# Fitting a nanobody to a DUF982 domain-containing protein

A tyrosine stands out on one helix of this target, a DUF982 domain-containing protein, with a strip of acidic side chains on a helical stretch nearby. The binder that covers this site is a nanobody.

Target sequence: MADKRFATPLYVADGPRMIREIACLEDAIDFLETLREPVNGTVHDTALKACYRAASGLLAIEHGRRAFESFAMMSRLLEDVPPQPWKIPQEAGAGGGAAA

Starting nanobody: QVQLVESGGGLVQAGGSLRLSCAASGRTSSITSVGWFRQAPGKEREIVGAIGWKIDVEYYADSVRGRVTISRDYAQNTVYLQMNSLKPEDTAVYYCAARTKGRSGSILSPGGYAYWGQGTQVTVSS

Structure prediction before any mutation:
Amino acid sequence: MADKRFATPLYVADGPRMIREIACLEDAIDFLETLREPVNGTVHDTALKACYRAASGLLAIEHGRRAFESFAMMSRLLEDVPPQPWKIPQEAGAGGGAAA
Amino acid sequence: QVQLVESGGGLVQAGGSLRLSCAASGRTSSITSVGWFRQAPGKEREIVGAIGWKIDVEYYADSVRGRVTISRDYAQNTVYLQMNSLKPEDTAVYYCAARTKGRSGSILSPGGYAYWGQGTQVTVSS
Repeated sequence: MADKRFATPLYVADGPRMIREIACLEDAIDFLETLREPVNGTVHDTALKACYRAASGLLAIEHGRRAFESFAMMSRLLEDVPPQPWKIPQEAGAGGGAAA
Repeated sequence: QVQLVESGGGLVQAGGSLRLSCAASGRTSSITSVGWFRQAPGKEREIVGAIGWKIDVEYYADSVRGRVTISRDYAQNTVYLQMNSLKPEDTAVYYCAARTKGRSGSILSPGGYAYWGQGTQVTVSS
């Protein structure tokens, strides 16, 4: 996985029965570019641009995360996945706690 | 369902410039982005950069940032890689590749790309 990790992942609906984890900018770009039924065209494009700029180091990683989250929320794709004790990262923020 | 053909490779002196082309045909409406990759002898394919097919987005790898520009010509379904200030380290086979709707994978990894051209050799002499 690339070094563009989010401090905490996002979870989105991927079709009618699947939930997909978005843990980094690459995951976000992959989701946005391969979505079979694109929704909210302007918001989608804005999120994609923010994610690309963040991947290129022109924005903070978390700025790209917030743009993706906003897209997912407005598109009714964002899932509220409760924390699972065995899934919580052992060391929060280790790889990407600093701002870009 | 998508065919990609690279052209424009060749021999160039260090410091020179070269422009590669990637002509797409077939079901090009399914393309979401085009990436340029390169593979030097004994190394894995690595991304050089990518450009959105319909959306104005671009990515460039750190190793080439500032020296390359990717552009597209919608009328001809063609993507270009302009390379300037070439170094011997840029010697490689260059490939274009396409990501499509419904295919999952990283934009930075060859596995995220469904269709590939045959490659074009770029050789930079010192």

Every structure and binding effect here is a computational prediction, with no experimental measurement behind it. Residues are numbered sequentially along each chain, without an antibody numbering scheme.

At the start, the binder's V57, Y59 and I107 gather around the target's Y52, while the binder's R99 forms salt bridges with the target's D30 and E33. Each round edits the current lead, the best design so far, and is compared with it. Edits always refer to the binder.

## Along the acidic strip

Round 1 makes R103K in CDR3, where the arginine only grazes the target's D30 and T34. The predicted effect is a tighter hold on the target, and this design becomes the current lead. The lysine keeps the positive charge and just brushes target T34. Such faint contacts do not explain the gain.

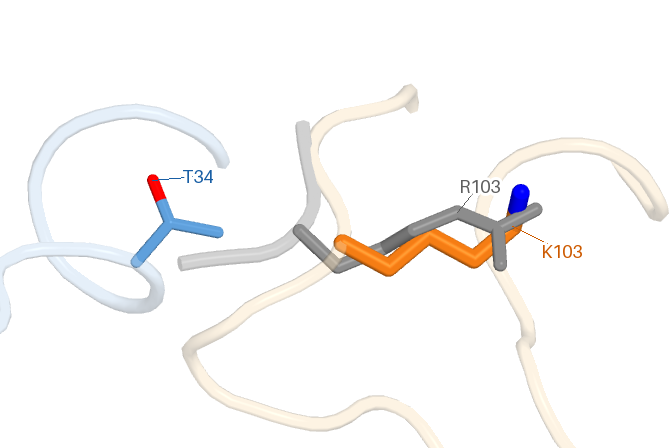
The R103K edit beside target T34, with the old side chain in gray, the new one in orange and the target in blue. Here and below, any dashes link polar atoms that lie close in one sampled model; the text goes by what most predictions agree on, which may be fewer bonds.

Round 2 combines T32H, V57S and K101F. In CDR1, T32 rests against target E33; in CDR2, V57 lies on target L48, K49 and Y52; and in CDR3, K101 skims target E33, T34 and L35. Predicted binding worsens sharply, and the edits are dropped. The model cannot place this binder reliably. Serine may remove useful nonpolar surface, but any of the three edits could be responsible.

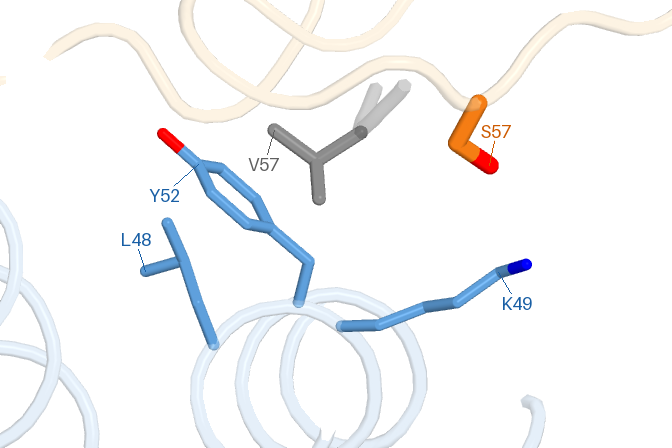
The V57S edit with target L48, K49 and Y52.

Round 3 brings T32R, S33D and G105P. Besides T32 on target E33, this involves S33, which grazes target E33 and Y52, and G105, whose backbone hydrogen-bonds to target D30. With these introduced, binding is expected to weaken greatly, so the current lead stays. No dependable pose emerges. Proline has no backbone NH to donate, and aspartate puts negative charge near target E33, both plausible liabilities.

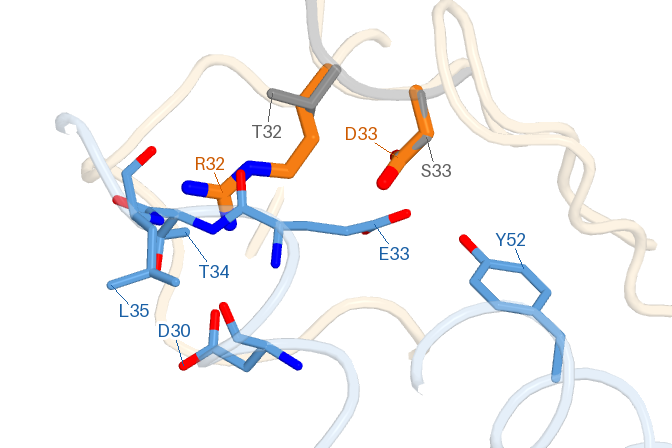
T32R and S33D, with the variant laid onto the earlier design's pose, near target D30, E33, T34 and Y52.

## Around the target's E26 and Y52

Round 4 pairs E58F with S106R. The CDR2 glutamate lightly touches target Y52 and S56, and the CDR3 serine lies against target E26 and hydrogen-bonds to it. The variant is predicted to keep about the affinity of the current lead and is not adopted. Binder F58 stays peripheral, R106 trades the hydrogen bond for a salt bridge with target D27, and the backbone of L108 gains a hydrogen bond to target E26. An exposed salt bridge may add little because water already satisfies both charges.

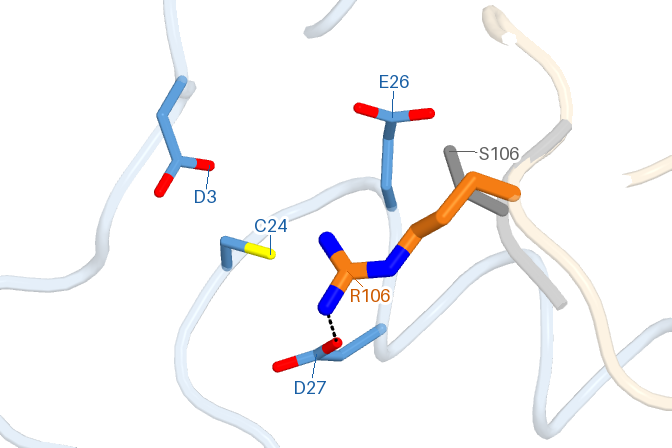
The S106R edit with target D3, C24, E26 and D27.

Round 5 tries V57I, E58A and L108F. V57 covers target L48, K49 and Y52, E58 skims target Y52 and S56, and L108 in CDR3 leans on target E26. Modelled binding deteriorates, and the set is discarded. Binder I57 meets target K49, Y52 and R53, A58 remains marginal, and F108 spreads over target M1, K4, E26 and A55. Broader contact does not guarantee a better design, and these contacts identify no culprit.

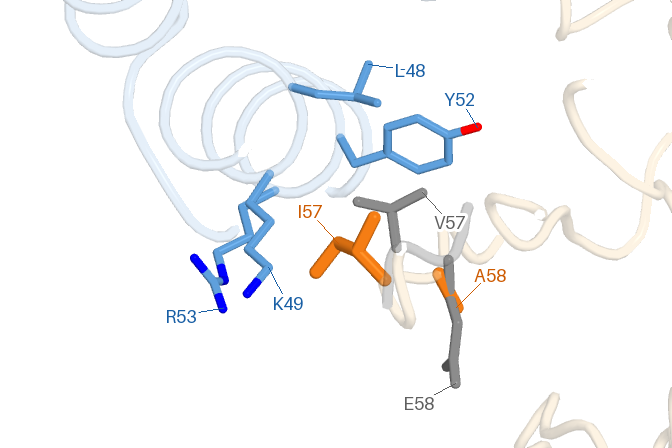
V57I and E58A beside target L48, K49, Y52 and R53.

Round 6 joins L108F to G52A. The leucine touches target E26, while the binder's CDR2 glycine has no consistent partner. Predicted binding after these edits is stronger, and both enter the current lead. Binder A52 now sits against target Y52 and F108 covers target K4, E26 and A55, although V57 loses target L48. The methyl group probably fills a small gap beside the tyrosine while the new ring covers more surface, but their shares of the gain cannot be separated.

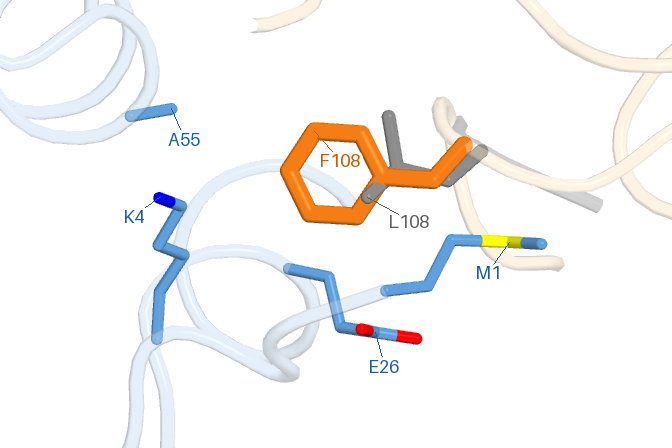
The L108F edit among target M1, K4, E26 and A55.

Round 7 makes S33N, I55L and Y59K. In the current lead, S33 hydrogen-bonds to target E33; in CDR2, I55 lies on target D45, L48 and K49, and Y59 on target Y52, A55 and S56. The predicted hold is looser, and the edits are left behind.

Binder N33 hydrogen-bonds to target E33 and Y52, L55 keeps the same partners, and K59 forms a salt bridge with target E26. The binder also shifts and picks up further hydrogen bonds, while T32 leaves target E33, V57 leaves target K49, and the backbone of Y60 loses its bond to target S56. The polar gains apparently do not repay the disturbed fit.

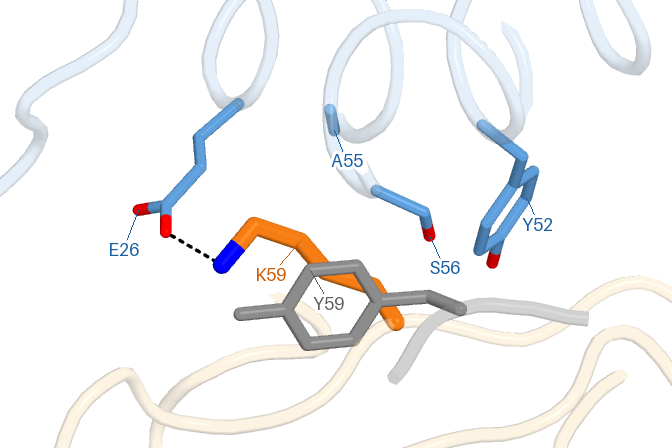
The Y59K edit with target E26, Y52, A55 and S56.

Round 8 tests D56N and Y59R, both in CDR2. D56 is in faint contact with target K49 and R53, and Y59 rests on target Y52, A55 and S56. Binding is computed to worsen greatly, so neither is kept. The model finds no convincing placement. Both designs that swap this tyrosine for a basic residue fare poorly, suggesting that its ring matters, though neither changes it alone.

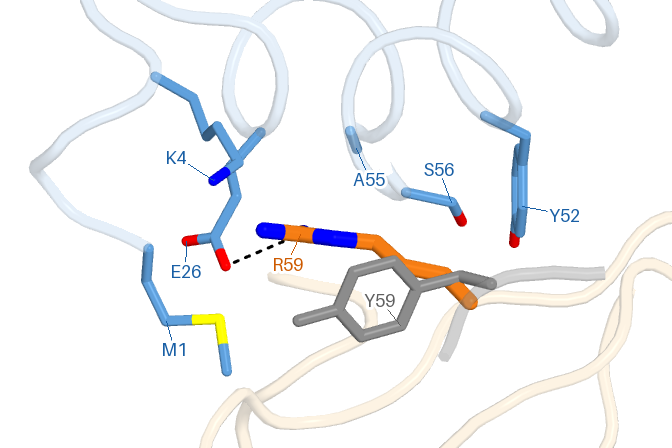
The Y59R edit near target K4, E26, Y52, A55 and S56.

## The CDR1 and CDR2 side of the interface

Round 9 is T32L alone, replacing the threonine that lies against target E33. If it is introduced, binding is expected to stay about the same, and the current lead is retained. Leucine touches the same glutamate, while binder S33 loses its hydrogen bond to it. The threonine hydroxyl therefore seems dispensable.

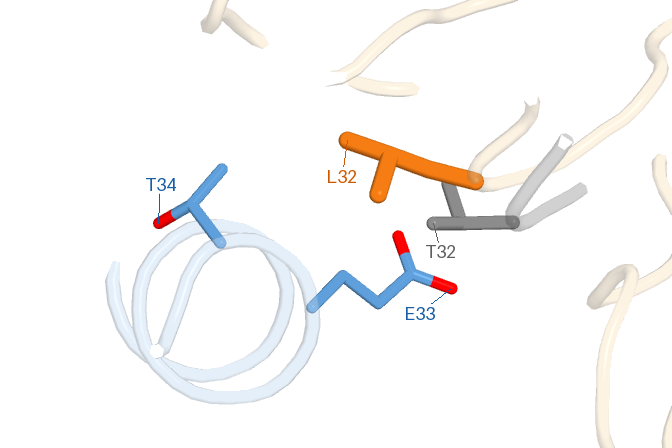
The T32L edit beside target E33 and T34.

Round 10 applies V34I, A52G and F108L. V34 in CDR1 has no lasting target contact, A52 touches target Y52, and F108 covers target K4, E26 and A55. The variant is predicted to lose affinity and is set aside. Binder I34 and G52 have no steady partners, and L108 reaches only target E26. V57 regains target L48, but the hydrogen bonds from binder S33 and Y60 disappear. Since this undoes round 6, it supports the value of the alanine and phenylalanine as a pair, with V34I a complication.

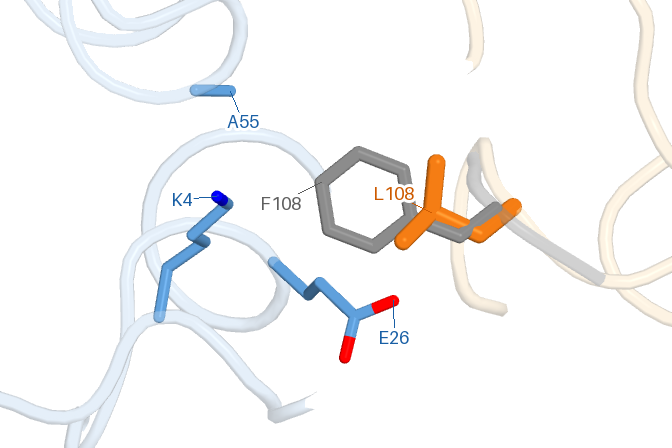
The F108L edit with target K4, E26 and A55.

Round 11 makes D56S, at the aspartate that skims target K49 and R53. Predicted binding holds steady, and the current lead is unchanged. Serine just brushes target K49. The aspartate's charge seems to contribute little despite its basic neighbours.

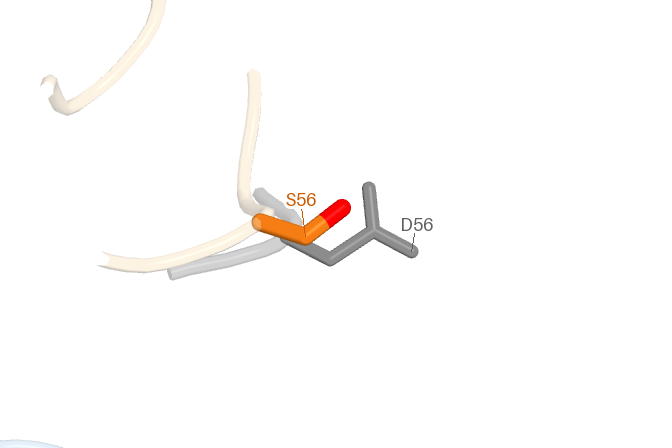
The D56S edit, with no target residue close enough to be drawn.

Round 12 combines A52R and F108S, replacing the methyl against target Y52 and the ring over target K4, E26 and A55. Modelled binding afterwards is much weaker, and both are rejected. No trustworthy pose is found. Arginine is probably too large for the space alanine occupies, and serine gives up the ring's broad surface; either could be enough.

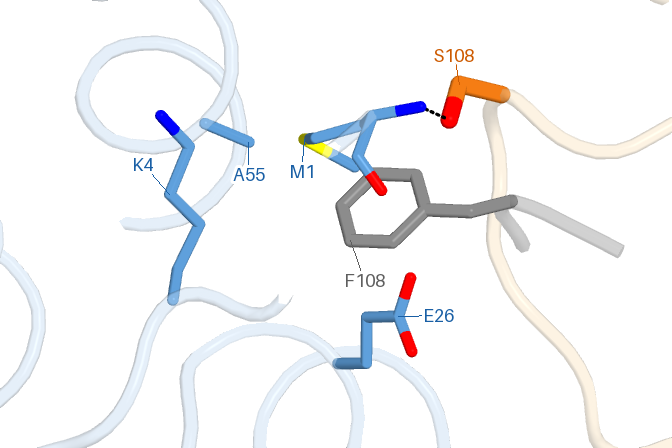
The F108S edit near target M1, K4, E26 and A55.

Round 13 brings together T32L, V57I and S106N. T32 lies on target E33, V57 on target K49 and Y52, and S106 hydrogen-bonds to target E26. The predicted hold is tighter, and all three pass into the current lead.

Binder L32 stays on target E33, I57 extends to target R53, and N106 rests against target E26. The hydrogen bonds made by S106 and S33 are gone, so improved packing is a plausible explanation. T32L was neutral alone, which points toward the other edits or the combination. V57I also appeared in the weaker prediction of round 5, a reminder that a group's outcome is not a verdict on each member.

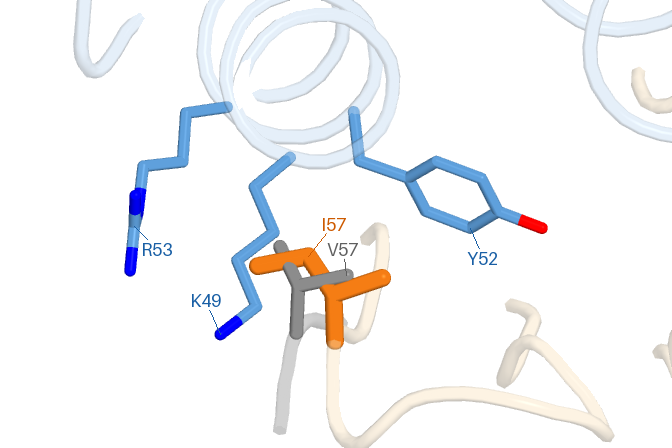
The V57I edit against target K49, Y52 and R53.

## The tyrosine's helix and its neighbours

Round 14 makes the single edit I57L, where isoleucine lies across target K49, Y52 and R53. Predicted binding worsens sharply, and isoleucine stays. Leucine contacts target L48, K49 and Y52 but misses R53, and binder Y60 loses its backbone hydrogen bond to target S56. The two side chains are isomers, so shape is the likely issue: isoleucine and valine branch next to the backbone, whereas leucine branches further out.

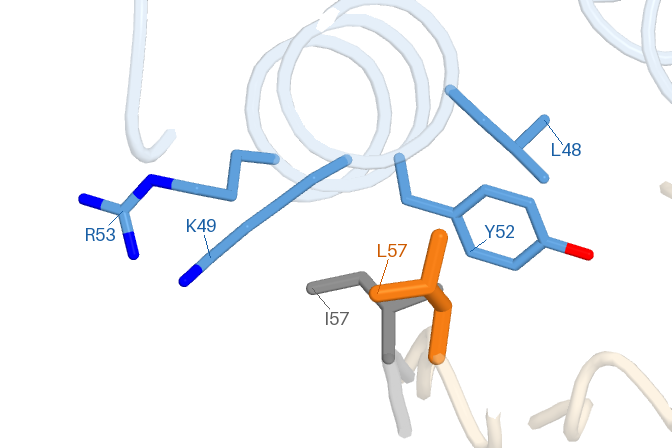
The I57L edit with target L48, K49, Y52 and R53.

Round 15 introduces I51R, G105S and F108I. I51 in CDR2 grazes target Y52, G105 now only grazes target D30, and F108 covers target K4, E26 and A55. With these edits, binding is expected to weaken greatly, and none is carried forward. The binder docks differently: R51 has no stable partner, S105 hydrogen-bonds to target E26 and touches Y52, and I108 lies on target S56. These new contacts belong to another arrangement, which suggests that the edits undermine the original fit.

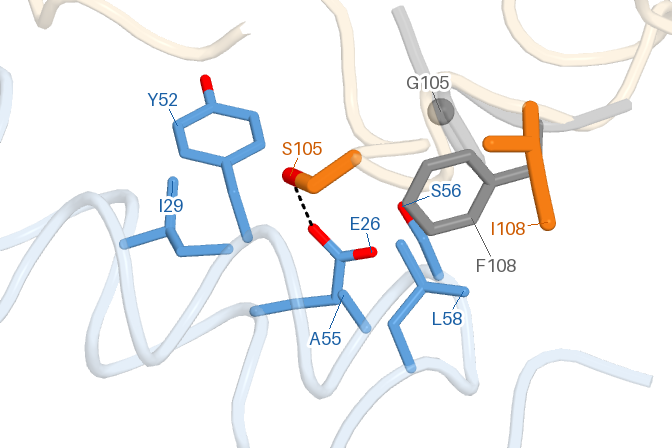
F108I and G105S, with the old binder laid onto the new pose, near target E26, I29, Y52, A55 and S56.

Round 16 tests E58M, at the glutamate that lightly touches target Y52 and S56. The variant is predicted to lose affinity, so glutamate remains. Methionine makes the same faint contacts, which leaves the loss unexplained. It does raise the possibility that E58A contributed in round 5, although E58F was tolerated alongside S106R.

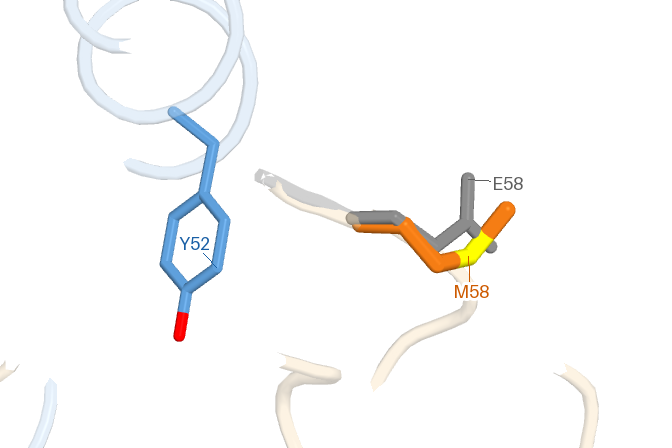
The E58M edit beside target Y52.

Round 17 pairs K54Q in CDR2 with G112A in CDR3, neither of which starts with a steady target contact. Computed binding deteriorates, and the pair is dropped. Binder Q54 just reaches target H44, and A112 still has no partner. The contacts offer no explanation, though an indirect effect on loop shape is possible.

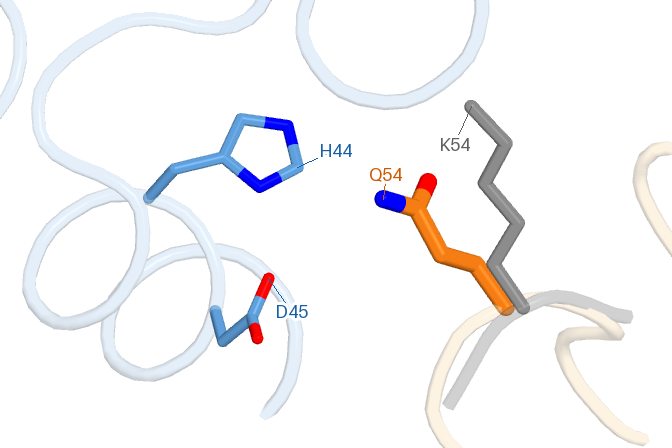
The K54Q edit near target H44 and D45.

Round 18 makes S33L and I57W. The serine skims target E33 and Y52, and the isoleucine spans target K49, Y52 and R53. Predicted binding after these edits is much weaker, and the current lead stands. Both new side chains touch target Y52, but the binder shifts, pulling its A52 and Y59 off that ring. Gains elsewhere, including a salt bridge from binder D56 to target K49, do not compensate. The added bulk probably crowds the tyrosine's existing partners.

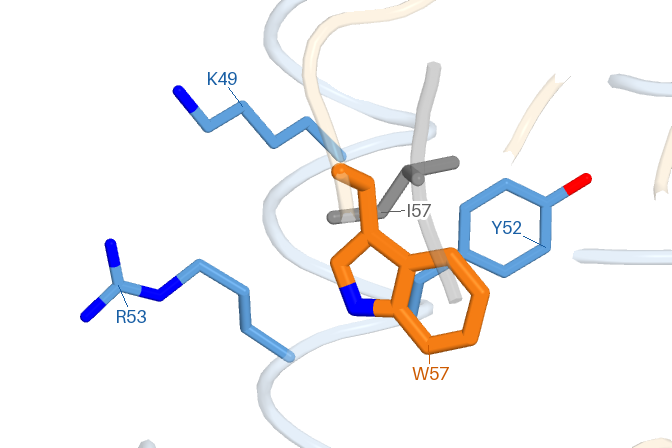
The I57W edit with target K49, Y52 and R53.

## At the target's D30 and E33

Round 19 combines L32K and R99K. L32 rests on target E33, and R99 in CDR3 forms salt bridges with target D30 and E33. The predicted hold is far looser, and both edits are discarded. Binder K32 pairs with target E33, but K99 has no steady contact. The pose shifts, separating binder A52 from target Y52, Y59 from target S56, and S104 from target D30. Arginine's broad guanidinium group can probably span the two acids in a way lysine cannot, though L32K may share the blame.

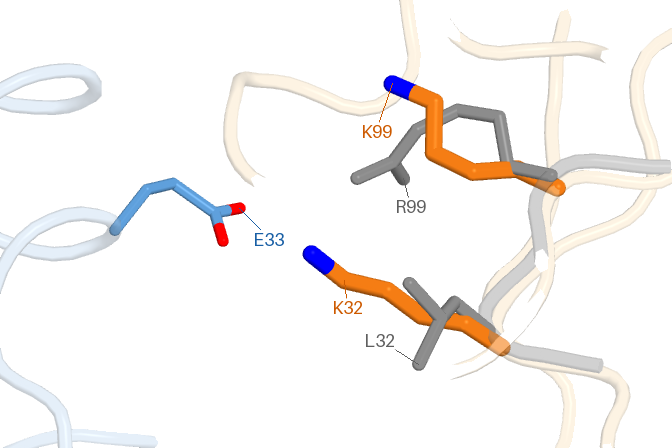
L32K and R99K near target E33, with the old binder laid onto the new pose.

## What this target wants from a binder

The best design is the one from round 13, carrying T32L, G52A, V57I, R103K, S106N and L108F. It is predicted to bind far better than the starting nanobody, and its interface is modelled with confidence.

Final nanobody: QVQLVESGGGLVQAGGSLRLSCAASGRTSSILSVGWFRQAPGKEREIVGAIAWKIDIEYYADSVRGRVTISRDYAQNTVYLQMNSLKPEDTAVYYCAARTKGKSGNIFSPGGYAYWGQGTQVTVSS

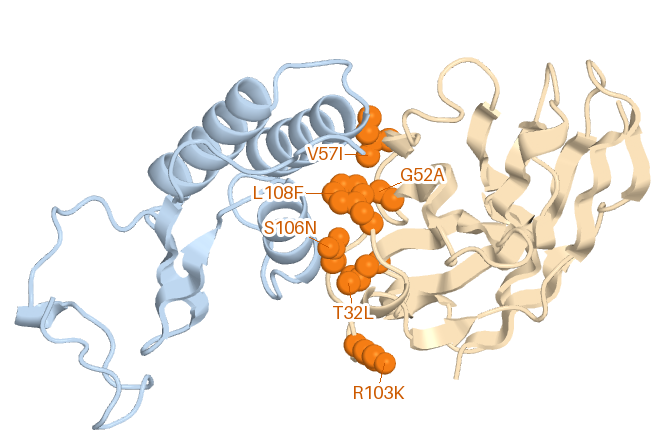
The whole final complex, with the target in pale blue, the binder in pale orange and the side chains that differ from the start as orange spheres.

The predictions favor a close, mostly nonpolar fit around the target's Y52. On the binder, that means a small alanine at 52, a beta-branched residue at 57, tyrosine at 59 and the unvaried isoleucine at 107. Binder I55 extends this surface over target D45, L48 and K49, while an aromatic ring at 108 covers target K4, E26 and A55.

Along the acidic strip, they favor keeping binder R99 between target D30 and E33, with S104 hydrogen-bonding to D30. At the other edge, the framework residues Y60 and R65 hydrogen-bond to target S56. Binder position 32 accepts threonine or leucine, 56 accepts aspartate or serine, and 106 can do without its hydrogen bond. Lysine at 103 and glutamate at 58 are preferred for reasons the contacts do not reveal.

The clearest edit to avoid is leucine at binder position 57. Evidence from combined edits also argues against large residues at 52 or 57, basic residues at 32 or 59, and replacing G105, R99 or F108. Added salt bridges bring no predicted gain in these rounds, so the predictions favor preserving the fit around the target's tyrosine over adding charge pairs.